User: The target is a CarD family transcriptional regulator from Sebaldella, possibly just one domain of it.

Target sequence: MYKVNDTVLYNTHGVCKIVGISEKDFGGNHTSCYALKPVYRDKSMVFIPVNSNNALSKMHRILSADQIYSLIKALPAEYPVWIQDKDQRKEYYEKVLLGEDREELIILIKTLHVYHQSLLDQGKKMHAADRYFMKEAEKKLHEEFAYVLNIKPDEVIPFITEQIKVDEKDDI

Starting minibinder: QSFPKFRIYKDPYSSGDDDDVPLLVMTEEEIISNLVAFAKKLGAKNAEEAIKKLLKDESFKRQWGGLFTVEELRSYLKVLDNQ

Here is the predicted structure of the unmutated complex.
């Protein structure tokens, strides 16, 4: 159950703030809805019925700063095997973008960047669908990190890089 | 009473079991249009008059109360100052 002023990650709208709970009329039925405002993307308002299991499954609490630091420290060195089938790959992207596992999201981003670099080395271009999902995954991660750490989205990568250096010094 | 038009938006990432209640998404343009229409119904001629009338109106409070700051209302309703 969420409260007014909670900040959530809502998949299609990124980081959102719950600004109120209002009654909306859906086909003659009064339904209580969370009213969400995206923080970074557009100035829309999204109304999510409080009793919609499907919609609520796509709504997740944002991480704490401590959770972000732990996530950066635990980043895996290994990447998953590249999914060759385009349709299976798309289903995986959608699962990761709709889910709450930020480690999977980071792994997806890293996998797509490695793949992109491999194609550039061959003088080839990344498939449009892969490029789209890489950008959406990055946008989702950067919005959450930027919001929680109180930095600009374009400062997220430098922050992660600097934090890795700090963690290496602490690993004695 | 105002009959604002909402766009019912189906989430493109739906899990395949389309749920019983669709999402309602209002663009900024739709928000402004609805607020302006409501304010004009109350006879407001400019943004500041609109803010005062809307914040006192029981129907507005029920439908929209608490969803906007005064600064947001002023920003959205300033189109009335050019009319």
């Amino acid at each position: 159950m969420y409260k007014v002023n909670d900040t959530v990650l809502y998949n299609t709208h990124g980081v959102c703030k719950i600004v109120g709970i209002s009654e909306k009329d859906f086909g003659g039925n009064h339904t209580s809805c969370y009213a969400l405002k995206p923080v970074y993307r557009d100035k829309s308002m999204v109304f999510i019925p409080v009793n919609s299991n499907n919609a609520l499954s796509k709504m997740h609490r944002i991480l704490s700063a401590d959770q972000i630091y732990s996530l950066i420290k635990a980043l895996p060195a290994e990447y998953p095997v590249w999914i060759q089938d385009k349709d299976q790959r798309k289903e995986y992207y959608e699962k990761v973008l709709l889910g709450e596992d930020r480690e999977e999201l980071i792994i997806l981003i890293k996998t797509l960047h490695v793949y992109h670099q491999s194609l550039l080395d061959q003088g080839k271009k990344m498939h449009a669908a892969d490029r789209y999902f890489m950008k959406e995954a990055e946008k989702k991660l950067h919005e959450e990190f930027a919001y929680v750490l109180n930095i600009k989205p374009d400062e997220v990568i430098p922050f992660i890089t600097e934090q890795i250096k700090v963690d290496e010094k602490d690993d004695i | 009473q105002s009959f604002p038009k909402f766009r019912i938006y189906k989430d493109p990432y739906s899990s395949g079991d389309d749920d019983d209640v669709p999402l309602l998404v209002m663009t900024e343009e739709e928000i402004i249009s609805n607020l302006v229409a409501f304010a004009k119904k109350l006879g407001a001629k400019n943004a500041e008059e609109a803010i005062k009338k809307l914040l006192k109106d029981e129907s507005f409070k029920r439908q929209w109360g608490g969803l906007f700051t005064v600064e947001e209302l002023r920003s959205y309703l300033k189109v009335l100052d050019n009319q």

Model: Every structure and change in binding here is computed, not measured.

User: With Y9K and L23V, does the binder become less sticky toward the target?

Model: No, it is predicted to become stickier, and this becomes the running best. Binder Val23 keeps leucine's contact with target Tyr10 and adds Ile48, so the shorter branched side chain may fit more snugly. Position 9 has no lasting contact either way, though the pairing leaves the credit uncertain.

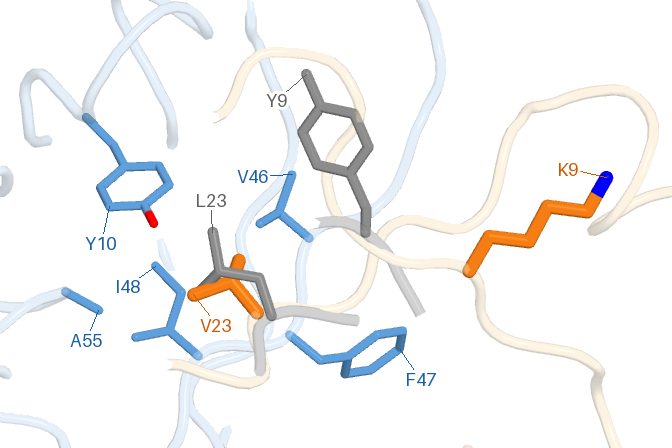
L23V and Y9K near target Tyr10 and Ile48, with old side chains gray, new ones orange and target residues blue. Here and below, any dashes link polar atoms that lie close in one sampled model; the discussion ignores those that don't recur across predictions.

User: Do P22K and Y76F make it bind better?

Model: No, predicted binding stays about the same, so neither is kept. Binder Lys22 rests against target Phe26, whereas proline only grazed Phe47 and Pro49. Phe76 loses tyrosine's faint contact with target Lys43. The binder shifts, and gains and losses elsewhere may cancel.

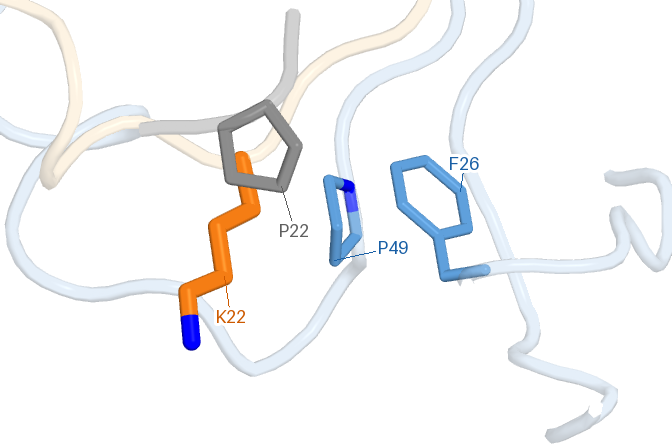
P22K with target Phe26 and Pro49.

User: Are V21D and F68Y likely to harm binding?

Model: No, they are predicted to help, and both join the running best. Binder Val21 only brushed target Ser52, while aspartate hydrogen-bonds to Ser52 and the Asn54 backbone, which plausibly suits this polar patch. Binder Tyr68 keeps phenylalanine's contact with target Met45 and also reaches Lys37. Either mutation could be responsible.

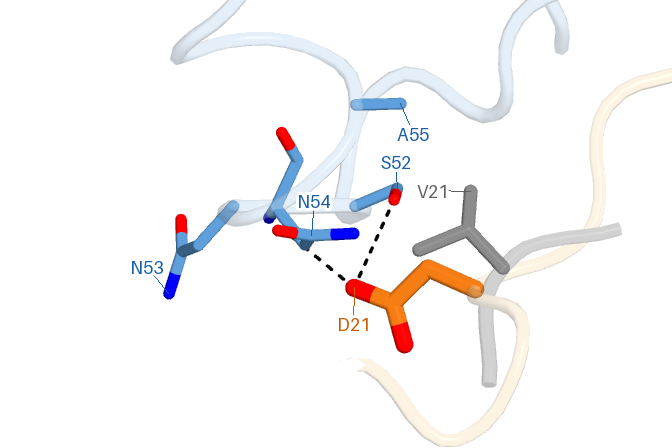
V21D beside target Ser52 and Asn54.

User: Would Y13K with I31Y bind better or worse than the running best?

Model: Far worse, by prediction, so both are dropped. Binder Lys13 gains contacts that tyrosine lacked, with target Thr12 and His13, plus a salt bridge to Asp42. But Tyr31 loses isoleucine's packing against target Ser44, perhaps because the ring is too bulky. In the shifted pose, binder Met26 leaves target Phe47, and binder Arg62 loses its backbone hydrogen bond to target Glu23.

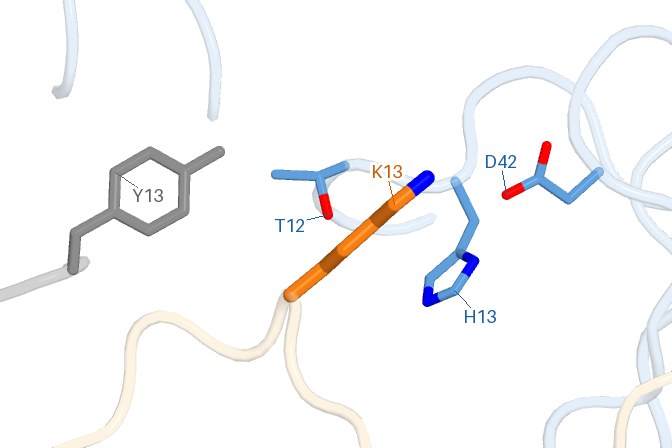
Y13K near target Thr12, His13 and Asp42, with the old binder overlaid on the new pose.

User: Is R7N with M26I an upgrade or a downgrade?

Model: A predicted downgrade, and it is set aside. Binder position 7 makes no stable contact before or after. Ile26, like methionine, pairs backbones with target Met45 and lies against Phe47, so local contacts don't explain the drop. The binder does move, again breaking the backbone bond from its Arg62 to target Glu23.

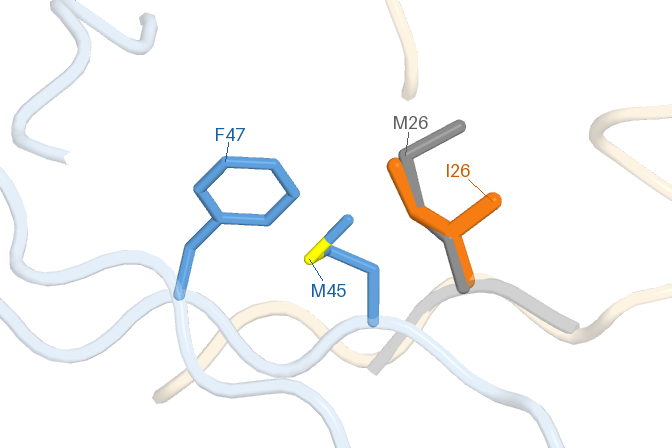
M26I with target Met45 and Phe47.

User: Do D18T and G66F make the binder less sticky?

Model: Yes, much less in the prediction, so neither stays. Binder Thr18 gives up aspartate's slight contact with target Lys58. Phe66 leans on target Ser22, whereas glycine only skimmed Val19. The binder's Arg62 loses both its backbone bond and its salt bridge to target Glu23, and its Trp64 leaves target Phe47. The loop may need glycine's small size or flexibility.

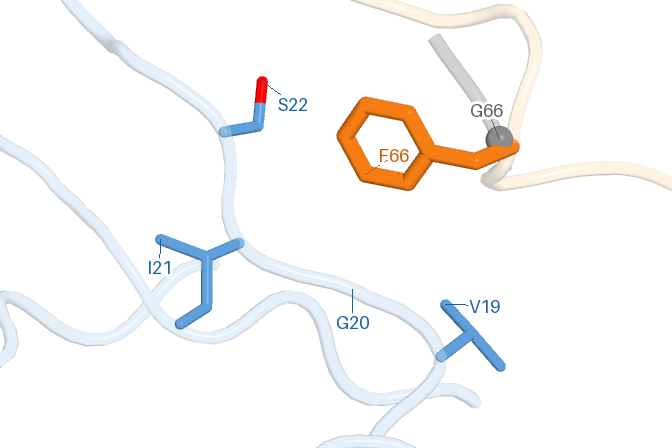
G66F beside target Val19 through Ser22.

User: Do S2Q and Y13M improve binding?

Model: No, computed binding is about level, and the running best stands. Neither binder loop position holds on to the target, before or after, which probably explains the indifference.

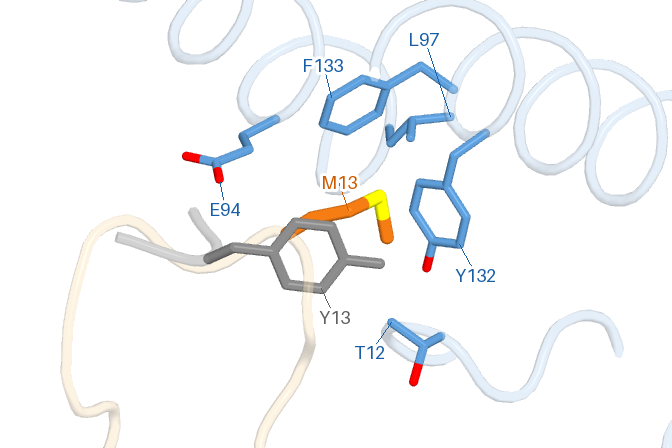
Y13M near target Thr12, Glu94 and Tyr132, with the old binder overlaid on the new pose.

User: Are F3D and D21T likely to be harmful?

Model: No, they are predicted to be neutral and aren't adopted. Binder Asp3 loses phenylalanine's glancing contact with target Tyr79. Thr21 trades aspartate's hydrogen bonds to target Ser52 and Asn54 for packing against Pro49, so those bonds appear replaceable.

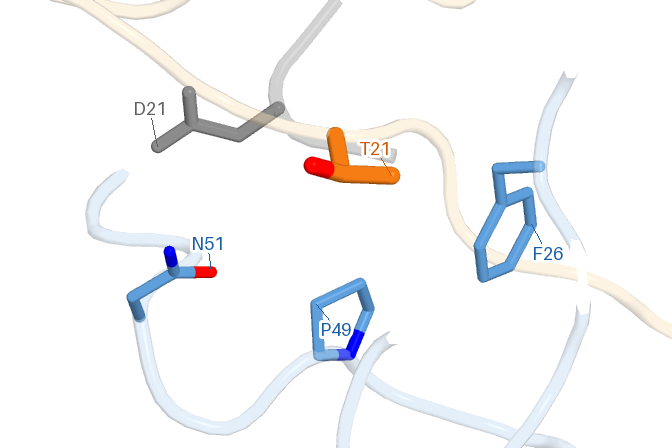
D21T near target Phe26 and Pro49, with the old binder overlaid on the new pose.

User: How would L67K with Y68F compare with the running best?

Model: It is predicted to bind far worse and is discarded. Binder Leu67 covers target Val19, Gly20, Ala35, Met45 and Phe47. Lysine keeps the backbone's bond to Lys37 and adds a hydrogen bond to Ser22, but loses Gly20 and Phe47. A charge probably suits this greasy patch poorly. However, binder Phe68 also loses its packing on target Lys37, and binder Arg62 loses its bonds to target Glu23, so the blame may be shared.

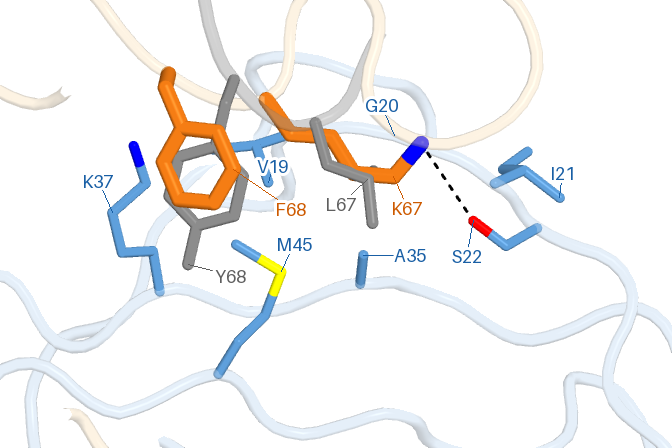
L67K and Y68F with target Val19, Ser22, Ala35, Lys37 and Met45.

User: Upgrade or downgrade for V23L with Y68F?

Model: A large predicted downgrade, so the running best keeps valine and tyrosine. Both mutations restore starting residues. Binder Leu23 touches target Tyr10 instead of Ile48, and Phe68 retains target Met45 but not Lys37. Binder Trp64 also slips off target Phe47. This fits valine sitting better at position 23, without isolating it.

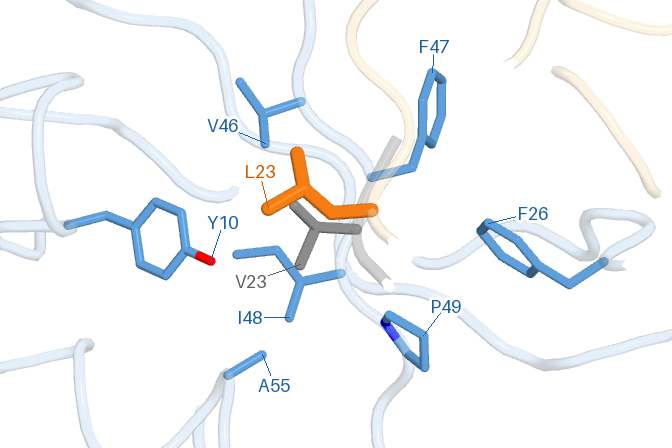
V23L among target Tyr10, Phe47 and Ile48.

User: With Y13V and D18N, does stickiness fall?

Model: No, the modelled binder is about equally sticky, and neither is carried forward. Binder position 13 still has no firm contact, and position 18 merely swaps a light touch on target Lys58 for one on Asn54.

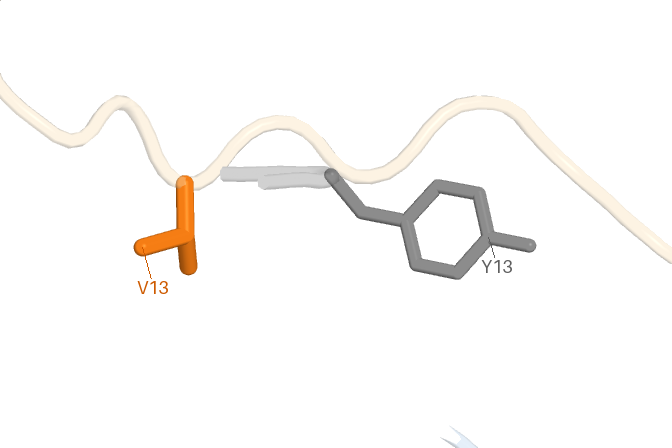
Y13V, with the old binder overlaid on the new pose and no target residue close enough to draw.

User: Does binding go up with F3L and R7K?

Model: No, it is expected to stay about the same, so both are left out. Binder Leu3 loses only a marginal contact with target Tyr79, and Lys7, like arginine, finds no regular partner.

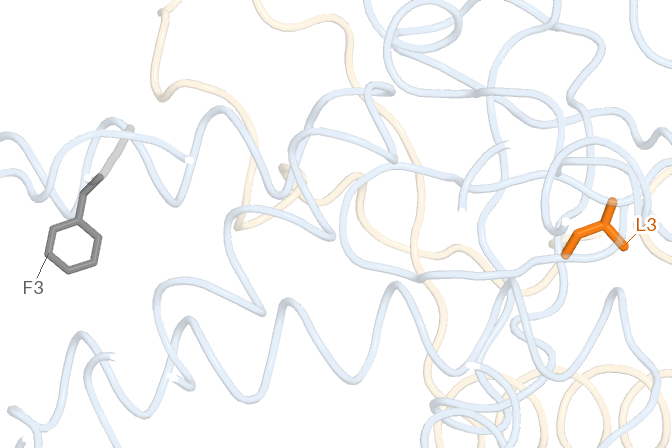
F3L, with the old binder overlaid on the new pose and no target residue close enough to draw.

User: Might Y13R and S14Y hurt binding?

Model: No, the prediction is neutral, and the running best is unchanged. Neither binder position engages the target consistently, with old or new side chains. Position 13 has now tolerated methionine, valine and arginine, which casts suspicion on I31Y in the round with Y13K.

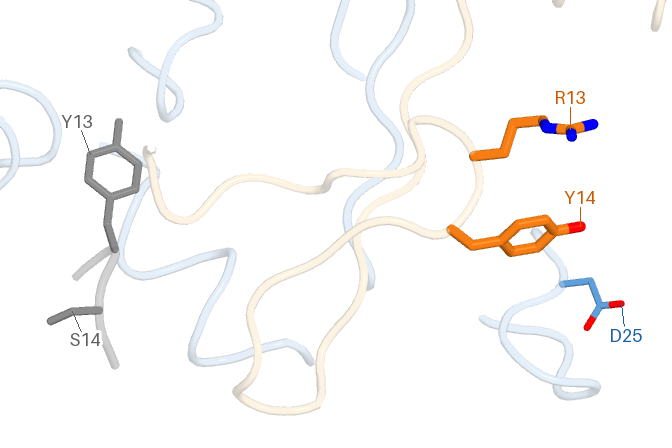
Y13R and S14Y with target Asp25, with the old binder overlaid on the new pose.

User: Would F6I with Y68Q bind better or worse than the running best?

Model: Neither; it is predicted to be about the same and isn't kept. Binder Ile6 loses a faint contact with target Glu91. Gln68 only grazes target Lys37 and Met45, where tyrosine packed, so the ring seems dispensable. Position 68 may prefer a polar tip, or the losses in the Y68F rounds may come mostly from the accompanying mutations.

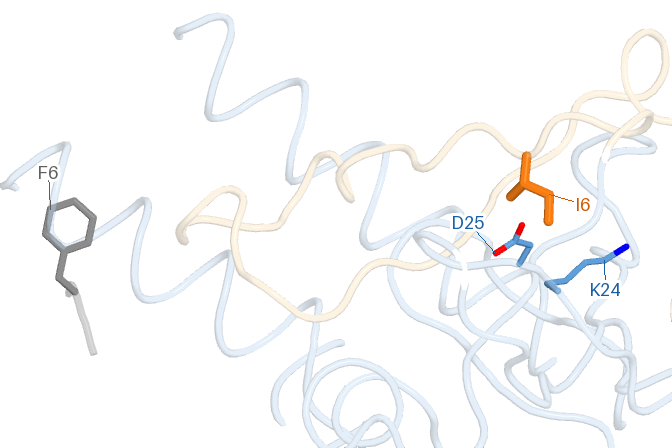
F6I near target Lys24 and Asp25, with the old binder overlaid on the new pose.

User: Is F6Y with E28M an upgrade or a downgrade?

Model: A sideways move in the prediction, so neither is retained. Binder Tyr6 settles against target Phe26, whereas phenylalanine brushed Glu91. Met28 lies against target Lys43 as glutamate did, suggesting that this contact doesn't need a negative charge.

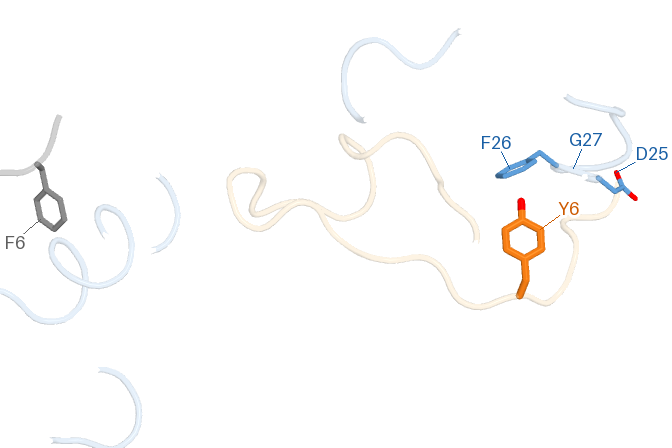
F6Y near target Asp25, Phe26 and Gly27, with the old binder overlaid on the new pose.

User: Do R7Y and R62Q leave the binder less sticky?

Model: Yes, it is predicted to be less sticky, and both are dropped. Binder position 7 remains without a stable contact. Arg62 held target Glu23 through packing, a backbone hydrogen bond and a salt bridge. Uncharged glutamine keeps none of these, and binder Trp64 loses target Phe47. Losing arginine is the likelier cause, though it isn't tested alone.

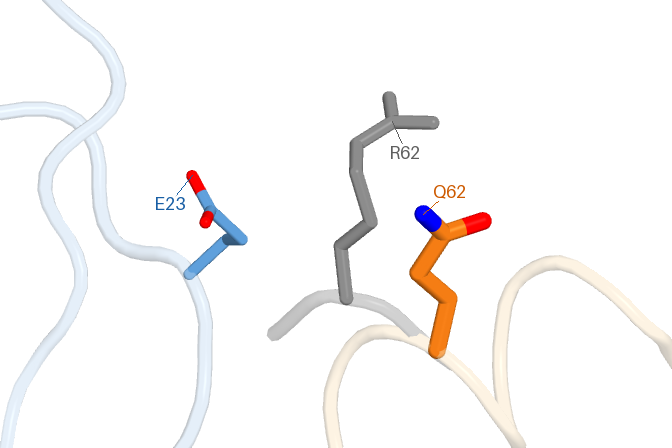
R62Q with target Glu23.

User: Which design comes out best overall?

Model: The one from round three, carrying Y9K, V21D, L23V and F68Y. It is predicted to bind far better than the start, with a confidently modelled interface.

Its sequence: QSFPKFRIKKDPYSSGDDDDDPVLVMTEEEIISNLVAFAKKLGAKNAEEAIKKLLKDESFKRQWGGLYTVEELRSYLKVLDNQ

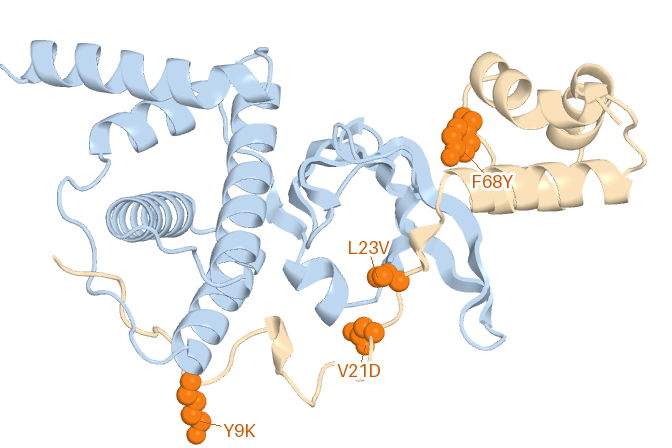
The whole final complex, with the target pale blue, the binder pale orange and side chains that differ from the start as orange spheres.

User: What does this target want from a binder?

Model: The predictions favor a binder strand whose Leu24 and Met26 pair backbones with target Phe47 and Met45, with Val25 against Val46. Nonpolar side chains cover this face: binder Leu24, Met26 and Trp64 meet target Phe47, and Leu67 spans the patch around Val19, Ala35 and Met45.

They also favor a positive Arg62 opposite target Glu23, since that pairing erodes in nearly every round with weaker predicted binding. Compact binder Val23 against target Ile48 and Ile31 against target Ser44 look worth keeping, while binder Glu72 supplies a salt bridge to target Lys37. Binder position 21 accepts aspartate or threonine, and 68 tyrosine or glutamine.

The predictions argue against bulky rings at binder positions 31 and 66, a charge at 67, leucine at 23, and possibly isoleucine at 26 or phenylalanine at 68, although each is tried only with another mutation. Changes at the loosely attached binder positions 2, 3, 6, 13 and 14 bring no predicted gain.